# Shaping a minibinder against a DUF4176 protein

An arginine stands on a strand at one end of this binding site, its long side chain offering both a positive charge and a surface to lie against. From there the site runs across hydrophobic strands and loops to a helix. Our target was a DUF4176 domain-containing protein from Actinomycetaceae, possibly a single domain of it, and our binder was a three-helix design of 75 residues.

Target: MSVSTLRPLLPLGSVVVLHNGDVKLMIIGRVPLYRDESIFGYFDYMAMRYPVGLTEDSVAYFNAEDIAEVLFEGFADEEDEAIQTAYTSALASGGIPYQRLNTADIRS

Starting binder: MSEEEEKELEELKKEIEEEKEEAEKAYEEAEKNKDGASMIRFITALQRLFILILAVAAYEQGDPEMVKILLGILQ

A model of the two together, with the target as the first chain:
Amino acid sequence: MSVSTLRPLLPLGSVVVLHNGDVKLMIIGRVPLYRDESIFGYFDYMAMRYPVGLTEDSVAYFNAEDIAEVLFEGFADEEDEAIQTAYTSALASGGIPYQRLNTADIRS
Amino acid sequence: MSEEEEKELEELKKEIEEEKEEAEKAYEEAEKNKDGASMIRFITALQRLFILILAVAAYEQGDPEMVKILLGILQ
């Protein structure tokens, strides 16, 4: 299993940079399902490009270990704690029937 | 598990199957159109499906407060 799957994820609105890039990404989803013709699973994060936001082809998927730097940590309150508990509990109990993907899995 | 709880869980599982069908339609539209609007509809359908899956998991763990929270997000 992934080293990062049982830890709280960054809040929505967090801005990060990935190891292999210098584009700033703003997190807009956590534990997003991902599907293409070949695979169906989830990543830790879904993000859009900062500062423009959502455009055609601007959504990126990645995992916690892909993050090189956290430039800004977003807003979090008790509602965020509740949803994070739902993610963590479901992952720990095997209640999510999809596997965690790696960004390398979608590049070809 | 009581009869009421079994009915509630079956309704959630039925909703999951319906949402899977919606996600399939949205996927096909996104593949056909190759545009941002279709992609957003597909992402949204997947998000709704995931929330229902979390709700079933919470239900099976005996956490009715979490079930209520998750289903409220879908309203």
């Amino acid at each position: 299993m992934s080293v990062s799957t049982l830890r709280p994820l960054l809040p929505l609105g967090s801005v990060v940079v990935l190891h292999n890039g210098d584009v700033k990404l703003m997190i807009i989803g956590r534990v997003p399902l991902y599907r293409d013709e070949s695979i169906f699973g989830y990543f830790d994060y879904m993000a859009m490009r900062y500062p423009v936001g959502l455009t055609e082809d601007s959504v990126a998927y990645f995992n916690a270990e892909d993050i090189a730097e956290v430039l800004f940590e977003g807003f979090a309150d008790e509602e965020d704690e509740a949803i994070q508990t739902a993610y963590t509990s479901a992952l720990a109990s095997g209640g999510i029937p999809y596997q965690r993907l790696n960004t390398a899995d979608i590049r070809s | 598990m009581s009869e009421e709880e079994e009915k509630e869980l079956e309704e959630l599982k039925k909703e999951i199957e319906e949402e899977k069908e919606e996600a399939e339609k949205a996927y096909e539209e996104a593949e056909k159109n190759k545009d941002g609007a279709s992609m957003i509809r597909f992402i949204t359908a997947l998000q709704r499906l995931f929330i229902l899956i979390l709700a079933v998991a919470a239900y099976e763990q005996g956490d009715p407060e979490m079930v209520k929270i998750l289903l409220g997000i879908l309203q």

All the structures and binding effects here are computed predictions, not measurements, and they may be mistaken.

At the start, the binder's first helix met that arginine, Arg35, through Glu24 and Tyr27. Its second helix lay across the hydrophobic middle of the site, and its third rested on the target's helix. Every mutation was made in the binder, on the running best.

## E24G, F42W and L70S

With E24G, F42W and L70S, predicted affinity fell steeply. The binder's Glu24 had formed a salt bridge with the target's Arg35, Phe42 had leaned on the same arginine, and Leu70 had covered the target's Ala86. The mutant had no reliable bound structure, so we could not tell which change mattered.

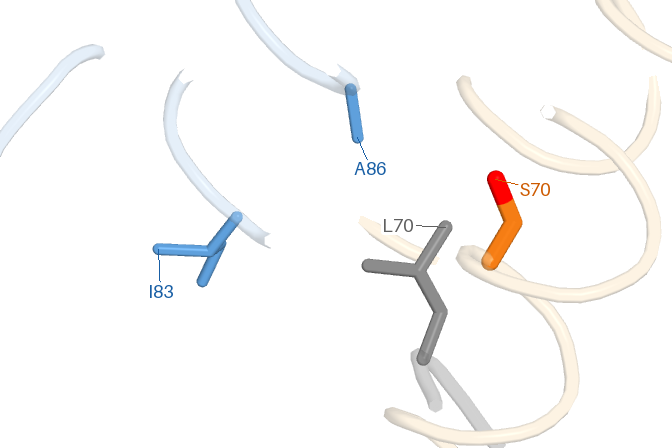
L70S near the target's Ile83 and Ala86, with the old side chain gray, the new one orange and target residues blue. Throughout, dashed lines are the polar contacts of just the one model drawn; the text follows the consensus of the predictions, so the two can differ.

## M39R and I43Y

The M39R and I43Y mutant scored below the running best. Arg39 gained a hydrogen bond to the backbone of the target's Glu56, and Tyr43 kept the isoleucine's contacts with the target's Met46 and Val59. But the binder's Phe50 and Leu54 both left the target's Ile96, perhaps because the added bulk shifted the helix.

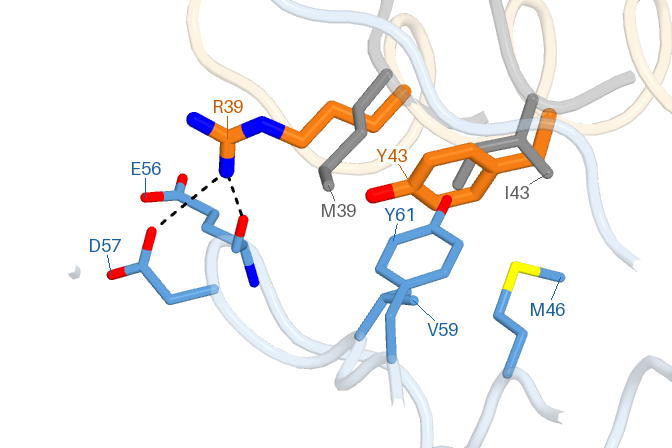
I43Y and M39R with the target's Met46, Glu56 and Val59.

## I16V and L46N

Computed binding went up with I16V and L46N. Position 16 had no lasting target contact in either form. The binder's Leu46 had rested on the target's Leu33 and Phe40, whereas Asn46 met Pro32 and hydrogen-bonded to the Leu33 backbone. A strand's exposed backbone suits a polar partner, which probably helped, although Tyr27 lost its bond to the target's Glu37. Both mutations were carried forward.

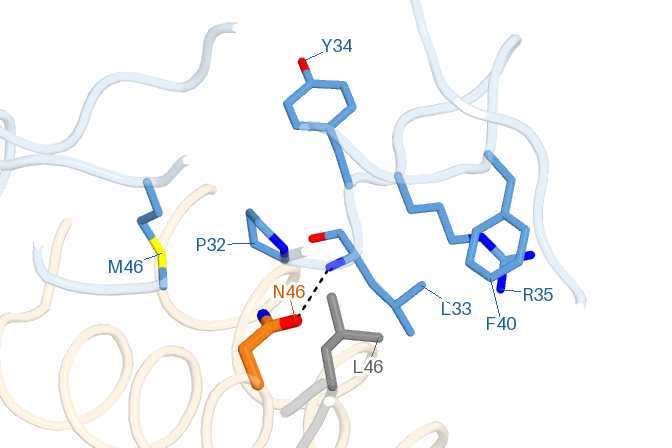
L46N beside the target's Pro32, Leu33 and Phe40.

## V16A, F50I and I73V

Predicted binding was weaker with V16A, F50I and I73V. The binder's Phe50 had by now spanned the target's Arg30, Val31, Ile83 and Tyr87, but isoleucine reached only Val31 and Leu33. Val73 lost the hold Ile73 had on the target's Glu79 and Ile83, while position 16 still made no steady contact. The smaller side chains probably left hydrophobic surface uncovered.

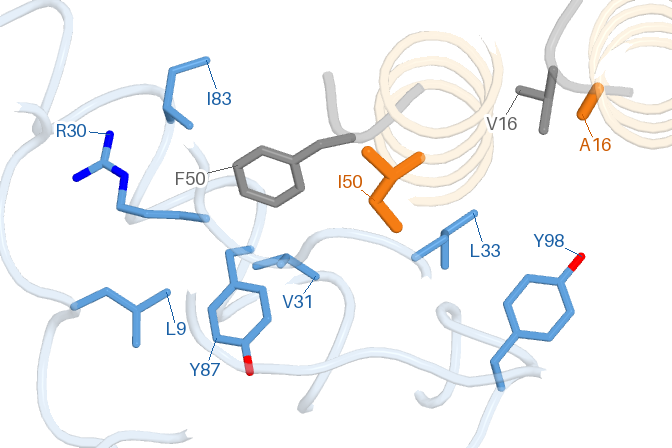
F50I and V16A, shown with the target's Arg30, Val31, Leu33, Ile83 and Tyr87.

## N46V and M66Y

N46V with M66Y had a strongly negative predicted effect, and no dependable docking emerged. Valine's side chain cannot make Asn46's hydrogen bond to the target's Leu33. Tyrosine is also stiffer than Met66, which had fitted along the target's Ala82, Thr85 and Ala86. Either could have been responsible.

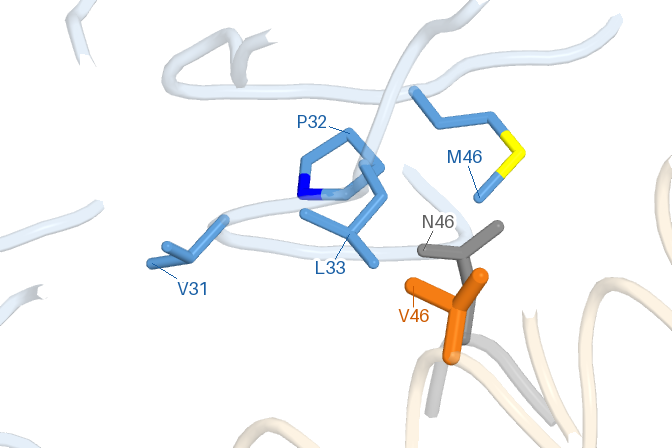
N46V near the target's Pro32 and Leu33.

## Q47W and I53L

Predicted affinity fell with Q47W and I53L. The binder's Gln47 had hydrogen-bonded to the backbone of the target's Ile28, and tryptophan found no steady partner. Leu53 kept the target's Pro97 but lost Tyr98. Each position gave something up, so the cost may have been shared.

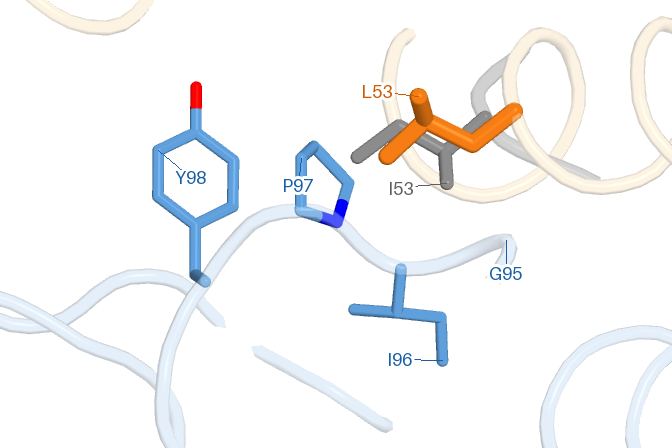
I53L against the target's Pro97 and Tyr98.

## E24Q, Y27F and I73L

E24Q, Y27F and I73L left computed binding about level. Gln24 gave up the salt bridge and only grazed the target's Arg35. Phe27 still lay on that arginine, and Leu73 still covered the target's Glu79 and Ile83. The salt bridge was apparently worth little, as is common for charges exposed to water. We kept the running best.

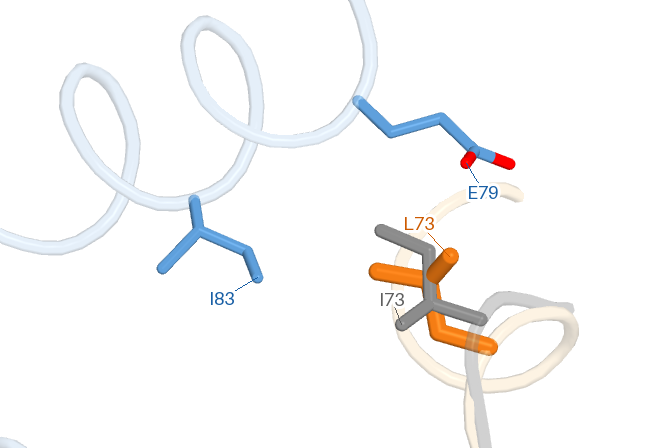
I73L beside the target's Glu79 and Ile83.

## F50H and I69T

The F50H and I69T mutant scored below the running best. Histidine kept the target's Val31 but lost Arg30, Ile83 and Tyr87, while position 69 merely brushed the target's Ala82 before and after. A smaller, more polar ring seemed a poor substitute for phenylalanine in this largely nonpolar hollow.

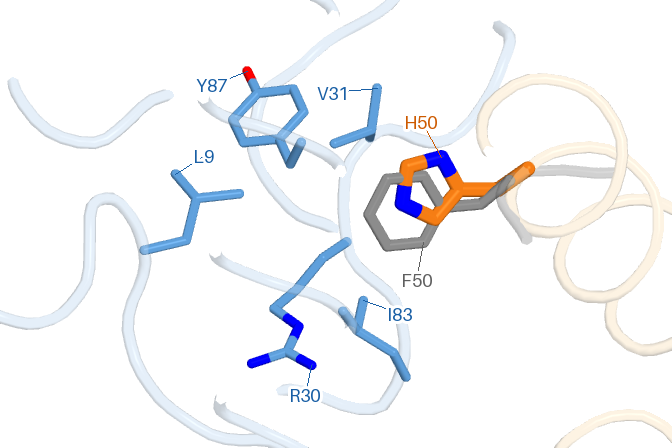
F50H among the target's Arg30, Val31, Ile83 and Tyr87.

## E24W and Y27K

Predicted affinity rose with E24W and Y27K. In place of the salt bridge, Trp24 spread over the target's Leu33, Tyr34, Arg35 and Phe40. Lys27 left the arginine and just skimmed the target's Tyr61, and the binder's Lys20 gained a hydrogen bond to the target's Tyr98. Aromatic rings lie well against arginine and hydrophobic side chains, making tryptophan the likelier contributor. This mutant became the running best.

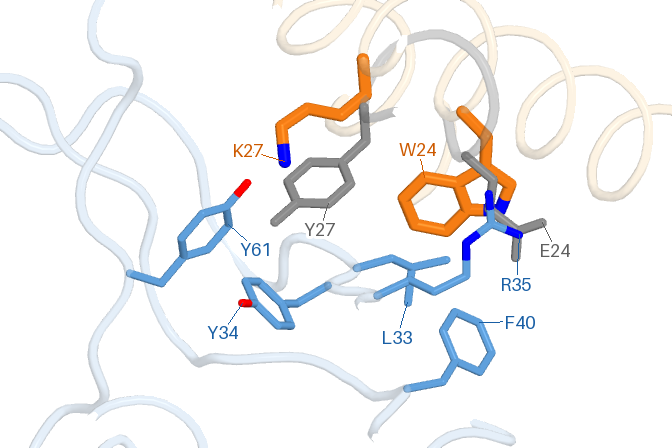
E24W and Y27K with the target's Leu33, Tyr34, Arg35, Phe40 and Tyr61.

## F42L, L49A and A57E

Computed binding went down with F42L, L49A and A57E. Glu57 added a hydrogen bond to the target's Ser93, but Ala49 no longer reached the target's Leu33, and Leu42 lost a faint touch on the target's Met46. Trp24 also slipped off Leu33, Tyr34 and Phe40. The lost packing plausibly outweighed the new bond.

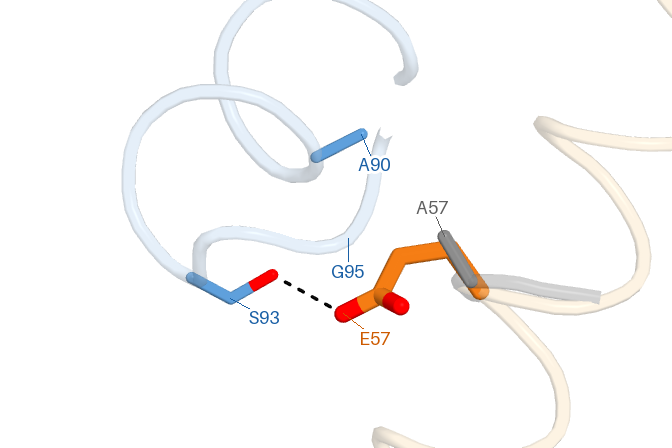
A57E near the target's Ala90, Ser93 and Gly95.

## G36I and N46E

The predicted effect of G36I and N46E was negative. Ile36 reached the target's Thr55 and Glu56, where glycine had no steady contact. Glu46 kept the backbone bond to the target's Leu33 and now lay against that residue too. However, the binder's Lys20 and Trp24 both left Leu33, and Trp24 left Tyr34, which may have offset the local gains.

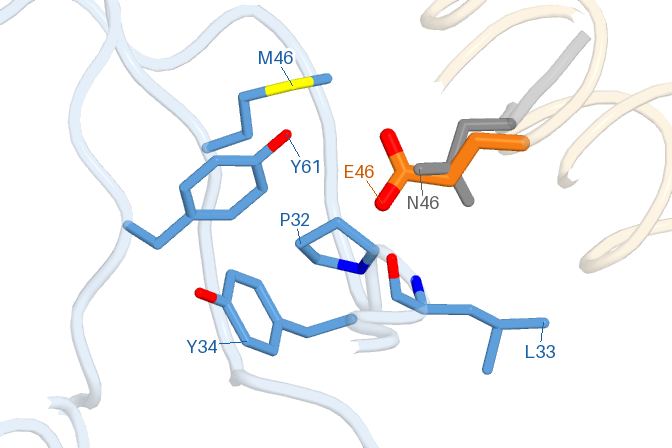
N46E beside the target's Pro32 and Leu33.

## M39Q and F42L

With M39Q and F42L, predicted binding was weaker. Gln39 lay on the target's Leu54 as methionine had, and Leu42 only grazed the target's Tyr61. Once more Trp24 lost the target's Leu33, Tyr34 and Phe40. Since both F42L mutants showed this, Phe42 may have helped position the tryptophan.

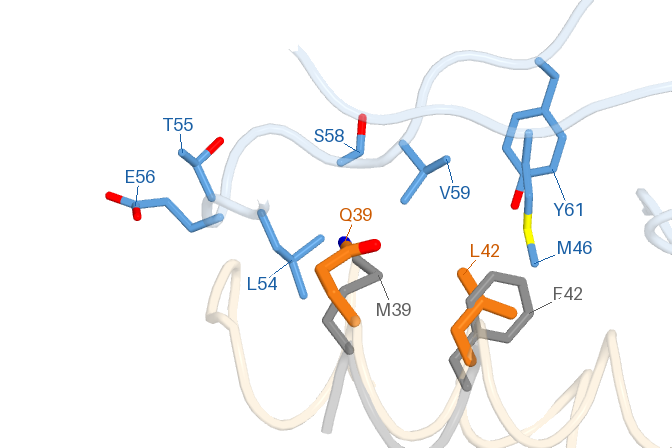
M39Q and F42L with the target's Met46, Leu54 and Tyr61.

## T44I and Q47N

T44I with Q47N made no clear difference to predicted affinity. Position 44 had no steady contact either way. Gln47, which now lay on the target's Gly29 and Arg30 and bonded to the Arg30 backbone, gave way to an asparagine bonded to the Ile28 backbone. Either amide apparently suited this strand, and neither mutation was kept.

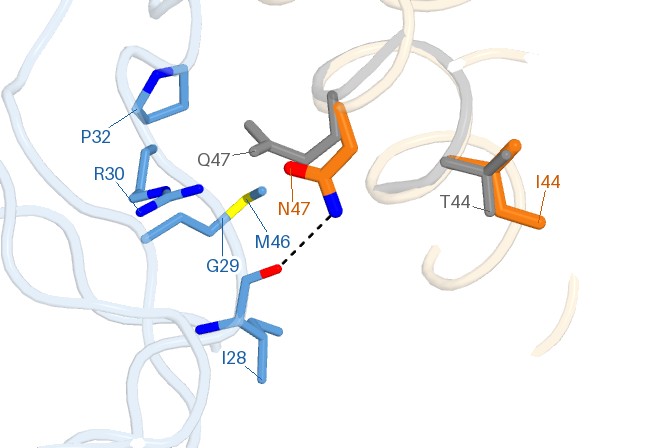
Q47N and T44I, shown with the target's Ile28, Gly29 and Arg30.

## W24F, K27R and I69V

The W24F, K27R and I69V mutant scored about even with the running best, which stayed. Phe24 covered the same target residues as tryptophan, suggesting that either aromatic ring would serve. Positions 27 and 69 remained marginal, brushing the target's Tyr61 and Ala82 respectively.

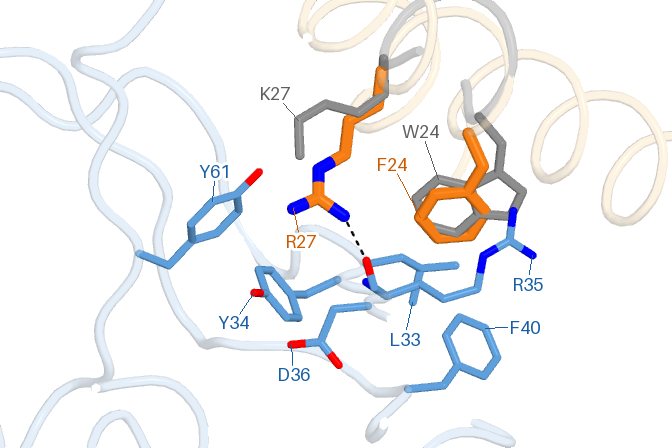
W24F and K27R with the target's Leu33, Tyr34, Arg35, Phe40 and Tyr61.

## W24E and F42W

Predicted affinity fell with W24E and F42W. Glu24 restored the salt bridge to the target's Arg35 but surrendered Leu33, Tyr34 and Phe40. Trp42 gained packing on the target's Leu33 and Tyr61 and a hydrogen bond to the latter. Those gains apparently could not cover the lost ring at 24, or the binder's Lys20 leaving Tyr98 for the like-charged Arg35.

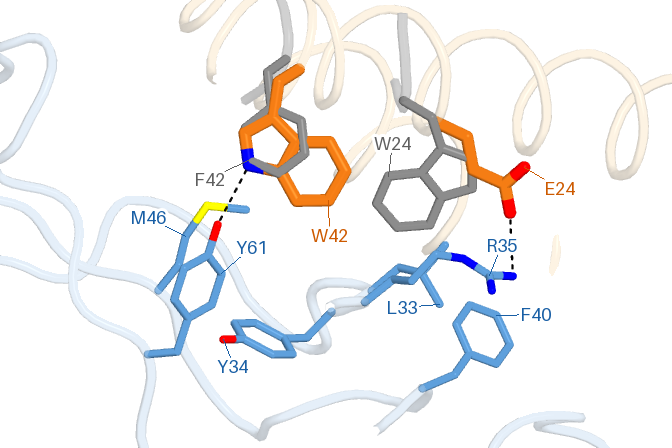
W24E and F42W with the target's Leu33, Arg35, Phe40 and Tyr61.

## N46H and Q61N

Computed binding dropped sharply with N46H and Q61N. Yet His46 retained the target's Pro32 and the backbone bond to Leu33. The binder's Asn61 still hydrogen-bonded to the target's Ser93, losing only glutamine's packing against it. These contacts did not explain so large a fall.

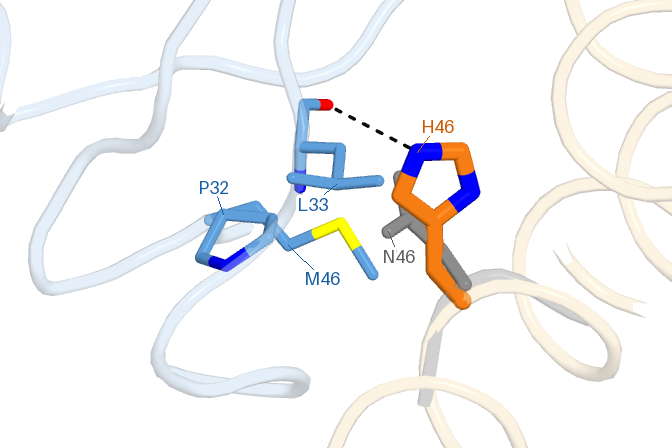
N46H beside the target's Pro32, Leu33 and Met46.

## F42I and L70N

Predicted binding was far weaker with F42I and L70N, and the mutant had no trustworthy bound structure. Phe42 had only skimmed the target's Met46 and Tyr61, while Leu70 had covered Ala86. Both polar replacements of Leu70 had now accompanied a collapse, suggesting a need for a hydrophobic side chain there, although both mutants also changed position 42.

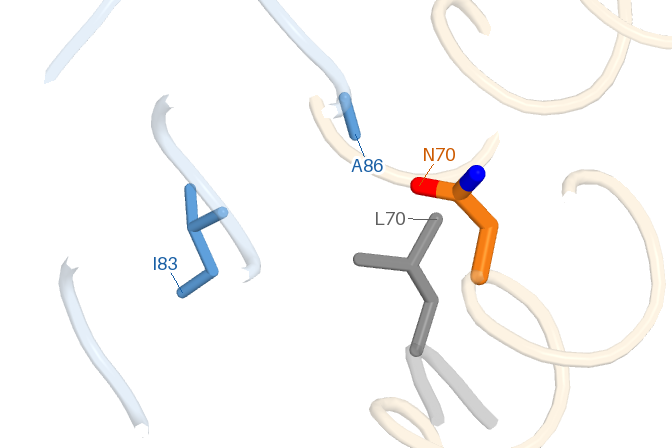
L70N near the target's Ile83 and Ala86.

## W24E, N33K and A37R

W24E, N33K and A37R together had a negative predicted effect. Binder positions 33 and 37 made no steady contact before or after. Glu24 paired with the target's Arg35 but left Leu33, Tyr34 and Phe40, and Lys20 again sat near the arginine's positive charge. This strengthened the case for a ring at 24.

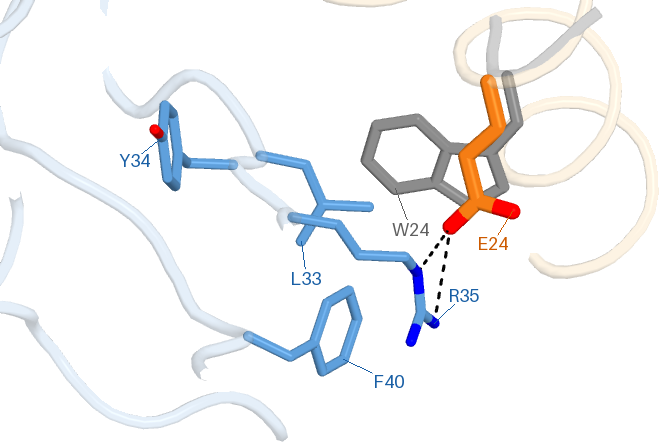
W24E with the target's Leu33, Tyr34, Arg35 and Phe40.

## G36I, N46E and Q47N

Predicted affinity rose with G36I, N46E and Q47N. Ile36 again covered the target's Thr55 and Glu56. Glu46 kept the Leu33 backbone bond while lying against the target's Pro32, Leu33 and Met46, and Asn47 bonded to the Ile28 backbone. Without Q47N, the other two mutations had scored below this same running best, so asparagine made the difference here. It had looked neutral alongside T44I, so perhaps its shorter side chain helped by letting Glu46 settle. All three were kept.

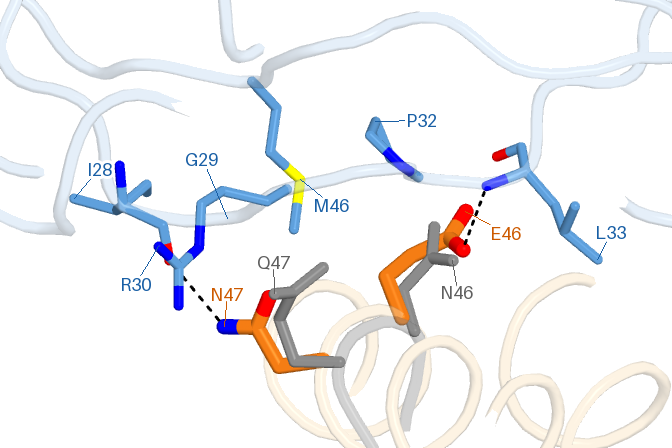
N46E and Q47N with the target's Ile28, Pro32, Leu33 and Met46.

## What this target wants from a binder

That mutant was the best design overall. It carried I16V, E24W, Y27K, G36I, L46E and Q47N relative to the start, and it had far stronger predicted binding and a confidently modelled interface.

Final binder: MSEEEEKELEELKKEVEEEKEEAWKAKEEAEKNKDIASMIRFITAENRLFILILAVAAYEQGDPEMVKILLGILQ

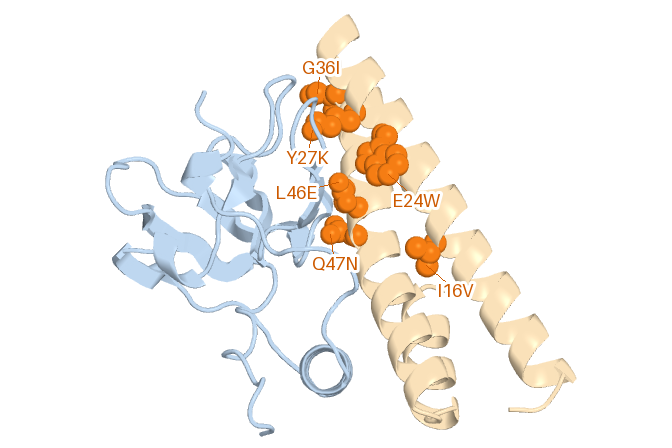
The final complex, with the target pale blue, the binder pale orange and side chains that differ from the start as orange spheres.

The predictions favored a hydrophobic middle, with binder Phe50 against the target's Val31, Ile83 and Tyr87, supported by Ile43, Leu49, Ile53 and Leu54. On the target's helix, they favored keeping binder Gln61 at Ser93 and Met66, Leu70 and an isoleucine or leucine at 73 along the rest. At the target's Arg35 and Phe40, they preferred tryptophan or phenylalanine at binder position 24 to a salt bridge.

Along the target's strands, they favored polar side chains that reached backbone: Asn46, or better, Glu46 combined with Asn47 and Ile36. They argued against a smaller or polar residue at 50, a polar one at 70, leucine at 42, valine or histidine at 46, and tryptophan at 47. Each of those came with other mutations, so the warnings remain inferences.